The target was sirohydrochlorin chelatase from Sulfuricystis, or possibly one domain of it.

Target sequence: MKGIILFGHGARNAEYIEPFRRIRARVEALQPDTPVEIGFLELTSPPLEASIECLVGRGVKHIRIVPIFFAPGRHVLKDLPQLLANAMERFPGVEFEVAECVGEVDGVIAAMAAHAVACP

Starting nanobody, numbered sequentially along the chain: QVQLVESGGGLVQAGGSLRLSCAASGRTSSIQRMGWFRQAPGKEREFVAVVSRSGGSTDYAHSVKGRFTISRDNAKNTVYLQMNSLKPEDTAVYYCAVSHNYVFLPGTTYWGQGTQVTVSS

Co-folded model of the target and the binder:
């Protein structure tokens, strides 16, 4: 069974999670049978580790992590591999995949550009 | 399956420069990350530099920042490491690494055979 984690850096602002919830709703509409969780590196709940545990508890064996970033910071490039290495040790029957961050995806860039030039 | 071939290593005087190359073949269309690691005698393998598919996201080990530059040519599936102002401490076997993941993960990273870099004083 395959699952998705929408992964963010985190922020102190409590409203930071709301765009992630909107993305999750769209993903669930596209793939109704795929479990989708939201997880953060820091500052915002739930932490990525908790989202992994949730999917594993639901029987997921393949987790696709989707970084919702324009660009990763040094902490993401260094900390995410370590966090996932620890998770792989804890859940050896679970496969992890890390997708390209959305800021590098051509279709996302095209949508942002279209928005920037849209007339009132 | 990805095959990696490093080149460009050798002997160089301190203060000199070398350019390493690593060409990937096989299942190359979905390679996201390319990078370089190194291992000195008696030490563990350490991170040197990494670059994203777009080339816009790079990171460097503190010990090489400002002296080394990583770049990639996606048309040739090749990653480069330009090494300037070399020091004897840079002496190591340099390994190319690639991943289909956005970050390097255990068990999913492909490694080259390594190329020796020796910096003499």

All the structures and effects described here came from computational prediction, and none was measured in an experiment.

The first trial put histidine in place of Ser54, in the nanobody's CDR2 loop, where the serine formed a hydrogen bond with the target's Glu104. Predicted affinity stayed about the same, and the starting nanobody remained the working design. The histidine bonded to the target's Glu100 instead. One glutamate partner had been exchanged for another, apparently an even trade in this setting.

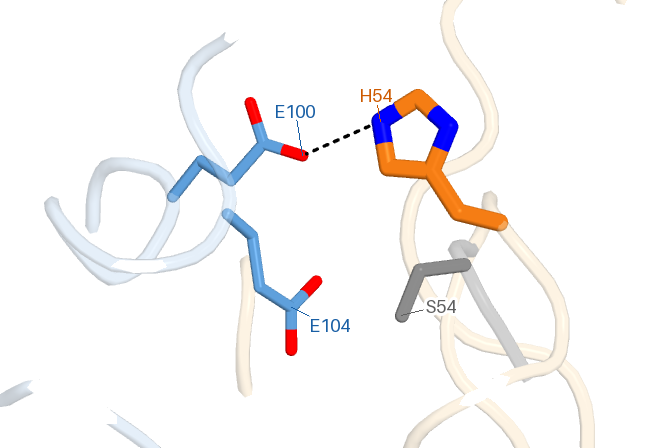
Histidine in place of Ser54, with the old side chain in gray, the new one in orange, and the target's Glu100 and Glu104 in blue. Only one of the repeated predictions is pictured each time, with dashes for its possible hydrogen bonds; the text follows the consensus of the predictions, so the two can differ.

The second trial moved to CDR3, with leucine in place of Phe104, a nanobody residue that only grazed the target's Pro81. The predicted effect was positive, and this variant became the working design. Leucine made the same marginal contact, so the interface offered no direct explanation. A smaller, nonaromatic side chain may have helped the loop settle into its binding shape.

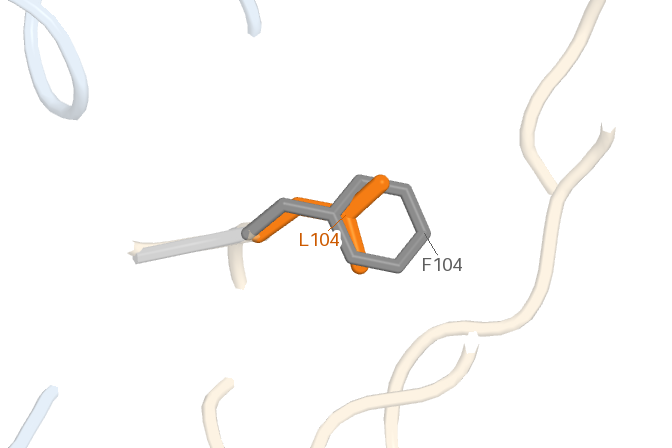
Leucine in place of the nanobody's Phe104, with no target residue near enough to be drawn.

The third trial stayed in CDR3 and put histidine in place of Tyr102. The tyrosine lay against the target's Pro72, Val98, Ala99, Glu100, Cys101 and Glu104. Its backbone paired with that of Val98, and it also formed a hydrogen bond with Glu104. The variant was predicted to bind far worse and was set aside.

Histidine kept the backbone pairing and bonded to the main chain at Val98 and Glu100, but it packed only against Ala99 and Glu100, and the bond to Glu104 was gone. In CDR1, Gln32 lost its hold on the target's Val98 and Glu100. New contacts from the nanobody's Ser57, Val103 and Leu105 did not compensate. The shorter ring probably could not fill the site or reach the glutamate as tyrosine had.

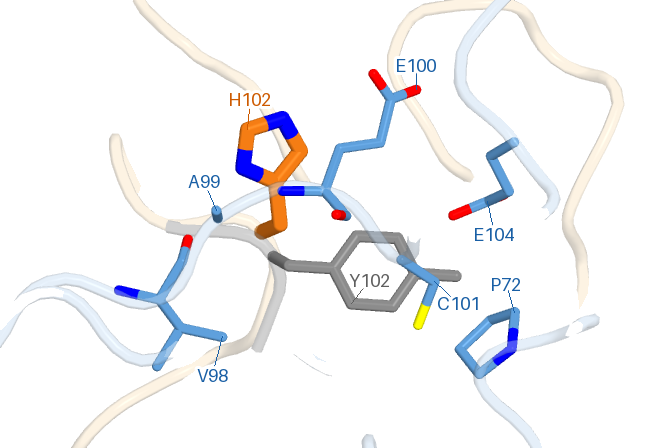
Histidine in place of Tyr102, shown with the target's Pro72, Val98 through Cys101, and Glu104.

In the fourth trial, the mutation was tyrosine in place of Asp59, in CDR2. The aspartate formed a salt bridge with the target's Arg74 and rested against Leu77. The change was computed to be strongly unfavorable, so the aspartate stayed.

Tyrosine kept the Leu77 contact but made none with Arg74. Farther away, Gln32 again let go of the target's Val98 and Glu100, while Ser57 gained a bond to the target's Glu104, and Tyr102 and Val103 met its Val76. Such scattered changes suggested that the bulky ring had shifted the way the nanobody sat, which may have mattered more than the missing charge.

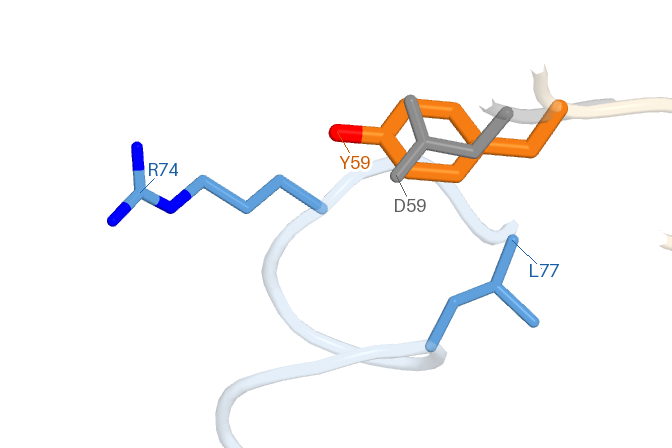
Tyrosine in place of Asp59, beside the target's Arg74 and Leu77.

The fifth trial put valine in place of Pro106, the CDR3 residue that leaned on Ala85 in a target helix. Predicted affinity fell sharply, and the mutation was dropped. No reliable binding arrangement emerged, so there were no new contacts to interpret. Both side chains are small and nonpolar, but proline also restricts the backbone, and that stiffness may have held the loop against the helix.

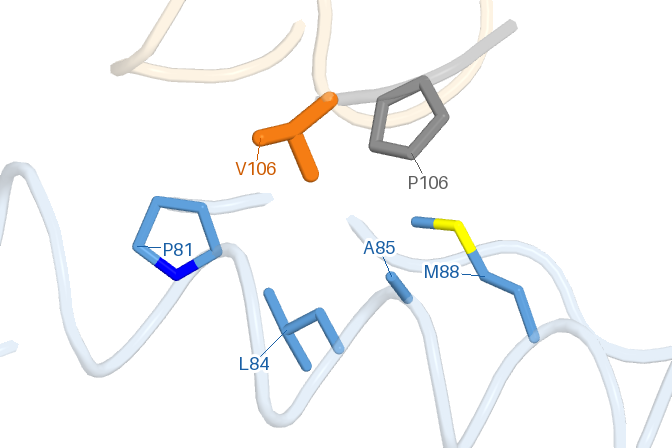
Valine in place of Pro106, with the target's Pro81, Leu84, Ala85 and Met88.

The sixth trial tested glycine in place of Ser57, a CDR2 residue that packed against Pro72 in a target loop. The predicted effect was negative, and serine was retained. Glycine barely brushed the target's Pro72 and Glu104, and the nanobody's Gln32 lost its bond to the backbone of Val98. Removing the side chain probably cost a small, close-fitting contact, and it may also have loosened CDR2.

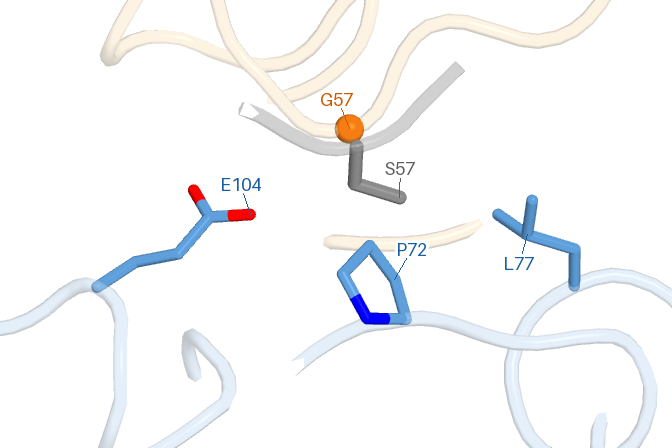
Glycine in place of Ser57, near the target's Pro72, Leu77 and Glu104.

The seventh trial returned to histidine in place of Ser54, now in a nanobody carrying Leu104. As before, the serine was bonded to the target's Glu104. Predicted affinity rose, and the histidine joined the leucine in the working design.

Histidine again reached the target's Glu100, but this time the backbone of the nanobody's Gly56 also bonded to the target's Glu104. The loop thus gained one glutamate without giving up the other, a plausible reason for the improvement. The contacts did not show how the leucine might have enabled this, but the comparison with the first trial suggested that a mutation's value could depend on the rest of the sequence.

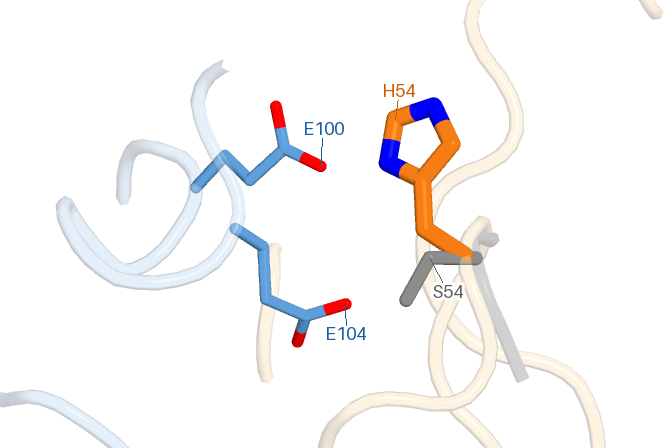
Histidine in place of Ser54 in the Leu104 nanobody, with the target's Glu100 and Glu104.

For the eighth trial, the mutation was phenylalanine in place of Ser29, a CDR1 residue with no consistent contact with the target. The predicted effect was essentially neutral, and the working design stayed as it was. Phenylalanine found no lasting partner either. A large hydrophobic ring presumably had little to offer with no target surface to bury it against.

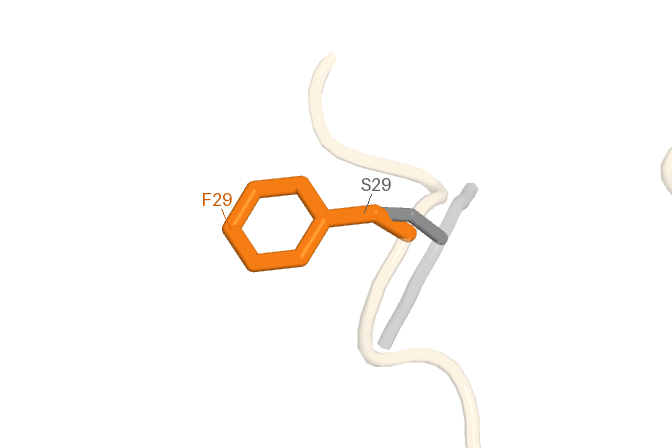
Phenylalanine in place of Ser29, with no target residue close enough to appear.

The ninth trial put arginine in place of Ser57, which still rested on the target's Pro72. This mutation was expected to hurt binding badly and was not kept.

The arginine itself bonded to the backbone of Pro72 and packed against both Pro72 and the target's Glu104. Its neighbors paid for this, however. Ser52 and Gly56 both lost their hydrogen bonds to that glutamate, and Asp59 no longer packed against the target's Arg74. The long side chain seemed to have disrupted the surrounding network. Taken with the glycine result, this suggested that the position suited a side chain that was present but small.

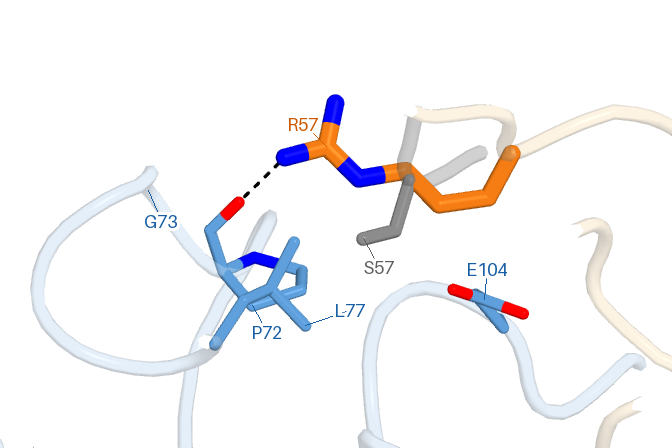
Arginine in place of Ser57, among the target's Pro72, Gly73, Leu77 and Glu104.

The tenth trial placed alanine in place of Asp59, which in this working design both packed against the target's Arg74 and formed a salt bridge with it. The variant was predicted to bind about equally well, and it was not carried forward.

Alanine kept the packing but could not form the bridge. The nanobody's Arg33 now touched the target's Leu77, and Ser57 bonded to the backbone of Pro72. Gln32 lost its bond to Val98, while the framework's Lys65 no longer sat near the like-charged Arg74. These gains and losses may have canceled out. The salt bridge therefore looked dispensable, and tyrosine's earlier cost was more likely a matter of bulk.

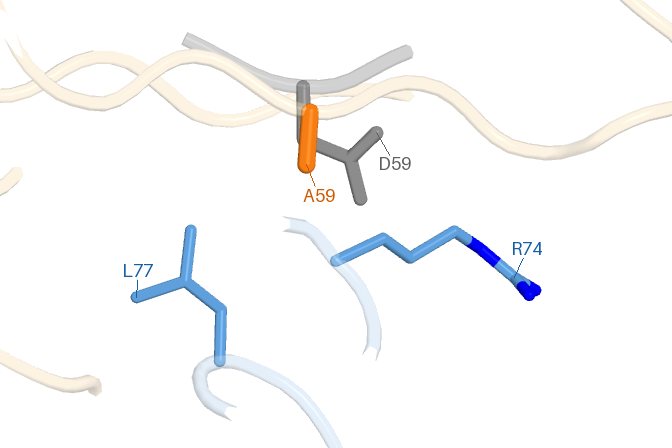
Alanine in place of Asp59, next to the target's Arg74 and Leu77.

In the eleventh trial, CDR3 received tyrosine in place of Leu104, which made only glancing contact with the target's Pro81. The predicted effect was strongly negative, so leucine remained.

Tyrosine hardly touched Pro81 either, and the differences appeared elsewhere. Gln32 stopped packing against the target's Glu100, Gly56 lost its bond to the target's Glu104, and Asp59 shifted its packing from Arg74 to Leu77. Leucine had now been favored over both aromatic residues, perhaps because a ring here altered the loop's shape and, through it, the wider fit.

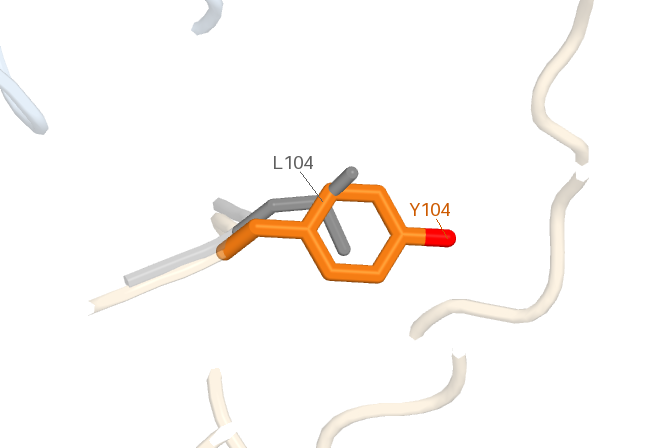
Tyrosine in place of the nanobody's Leu104, with no target residue within drawing range.

The twelfth trial put arginine in place of Gly55, a CDR2 residue just skimming the target's Glu104. Predicted affinity fell steeply, and the glycine was kept. The variant could not be placed on the target with confidence, so the cause remained uncertain. A positive charge might seem suited to a nearby glutamate, but this turn may have needed glycine's backbone freedom, or simply lacked room for arginine.

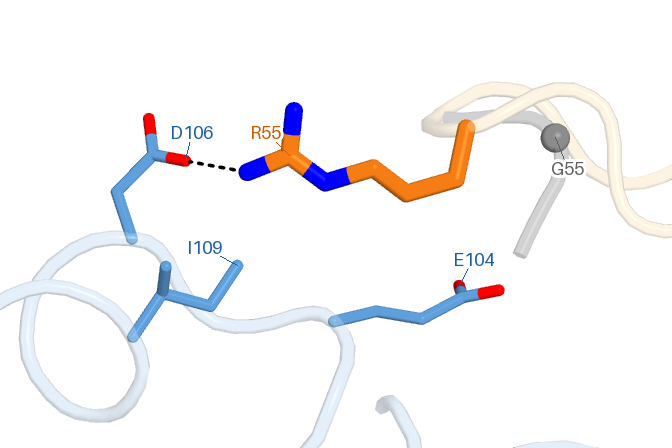
Arginine in place of Gly55, with the target's Glu104, Asp106 and Ile109.

The thirteenth trial tested tyrosine in place of Leu105, the CDR3 residue nestled against Pro81, Leu84 and Met88 on the target's helix. The mutation was computed to be highly unfavorable and was discarded. Tyrosine kept all of those contacts and even added a hydrogen bond to the backbone of the target's Phe96, so the contacts alone did not explain the result. Possibly this nonpolar patch accommodated leucine's branched shape better than a longer, flat ring with a polar tip.

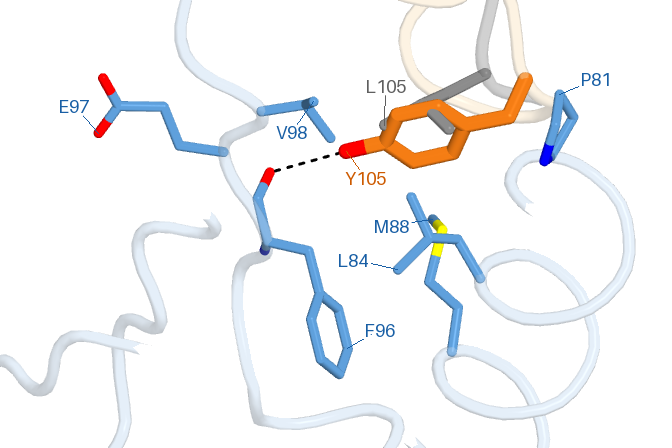
Tyrosine in place of Leu105, with the target's Pro81, Leu84, Met88, Phe96, Glu97 and Val98.

The fourteenth trial put phenylalanine in place of Tyr102, removing only the hydroxyl. The tyrosine still had its broad packing, its backbone pairing with the target's Val98 and its hydrogen bond to the target's Glu104. The variant was predicted to bind much worse, and tyrosine stayed.

Phenylalanine preserved the packing and the pairing, and the nanobody's His54 even gained contact with the target's Glu104. Only the hydrogen bond from position 102 to that glutamate was lost. Histidine had lost it too, but this cleaner comparison pointed to the hydroxyl itself as an important part of the predicted interaction.

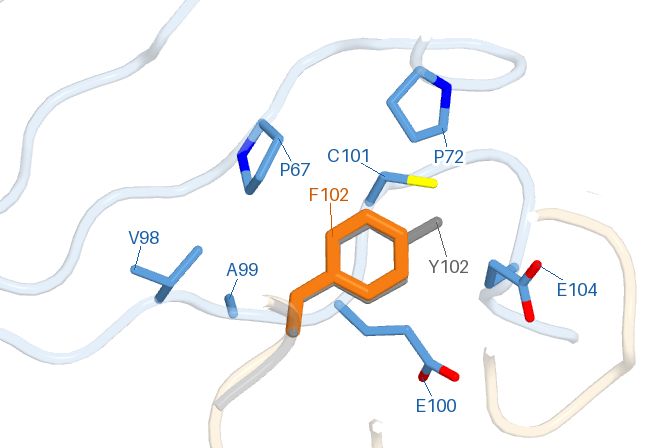
Phenylalanine in place of Tyr102, surrounded by the target's Pro67, Pro72, Val98 through Cys101, and Glu104.

The fifteenth trial introduced tyrosine in place of Ser52, another CDR2 residue bonded to the target's Glu104. It was expected to hurt binding severely and was not adopted. The prediction gave no dependable arrangement of the complex. Although both residues carry a hydroxyl, tyrosine holds it much farther from the backbone, and its ring probably did not fit where serine met the glutamate.

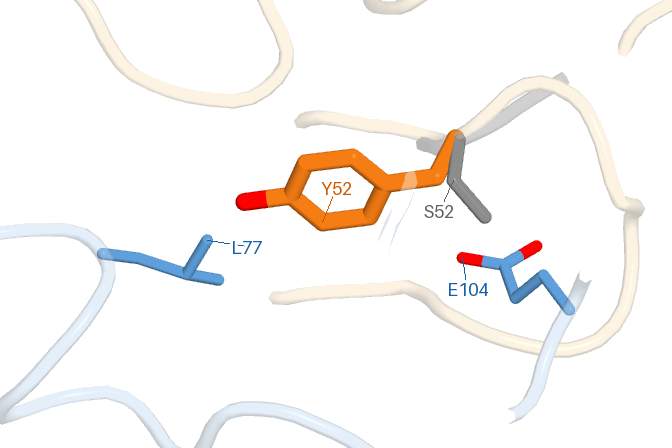
Tyrosine in place of Ser52, laid onto the earlier design's pose, with the target's Leu77 and Glu104.

The best design overall was the one from the seventh trial, with leucine in place of Phe104 and histidine in place of Ser54. It was predicted to bind far better than the starting nanobody, and its modelled interface was moderately confident.

Final sequence: QVQLVESGGGLVQAGGSLRLSCAASGRTSSIQRMGWFRQAPGKEREFVAVVSRHGGSTDYAHSVKGRFTISRDNAKNTVYLQMNSLKPEDTAVYYCAVSHNYVLLPGTTYWGQGTQVTVSS

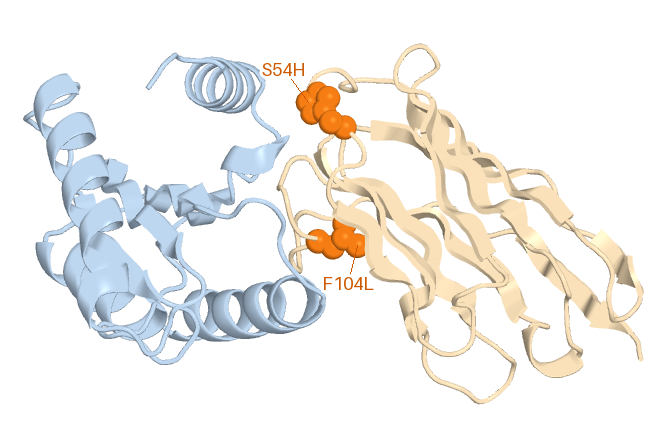
The whole final complex, with the target in pale blue, the nanobody in pale orange, and the side chains that differ from the start as orange spheres.

What the predictions favored against this target was, above all, tyrosine at nanobody position 102, with its ring across the target's Val98 to Cys101 and its hydroxyl on Glu104. Gln32 and Asn101 supported it by bonding to the backbone of the same stretch. In CDR2, they favored histidine at 54 reaching the target's Glu100, alongside Leu104 in CDR3, with small residues at 52, 55 and 57 leaving Ser52 and Gly56 free to engage the target's Glu104. Position 59, facing the target's Arg74, accepted either aspartate or alanine.

Against the target's helix from Leu80 to Met88, the favored surface was nonpolar, made of Val103, Leu105 and Pro106, with the adjacent position 104 best left nonaromatic. The predictions argued against adding bulk at 52, 55, 57, 59 or 105, stripping the side chain from 57, replacing the proline at 106, or giving up the hydroxyl at 102. A new hydrogen bond did not by itself raise predicted affinity, and the favored mutations were those that left the surrounding network intact.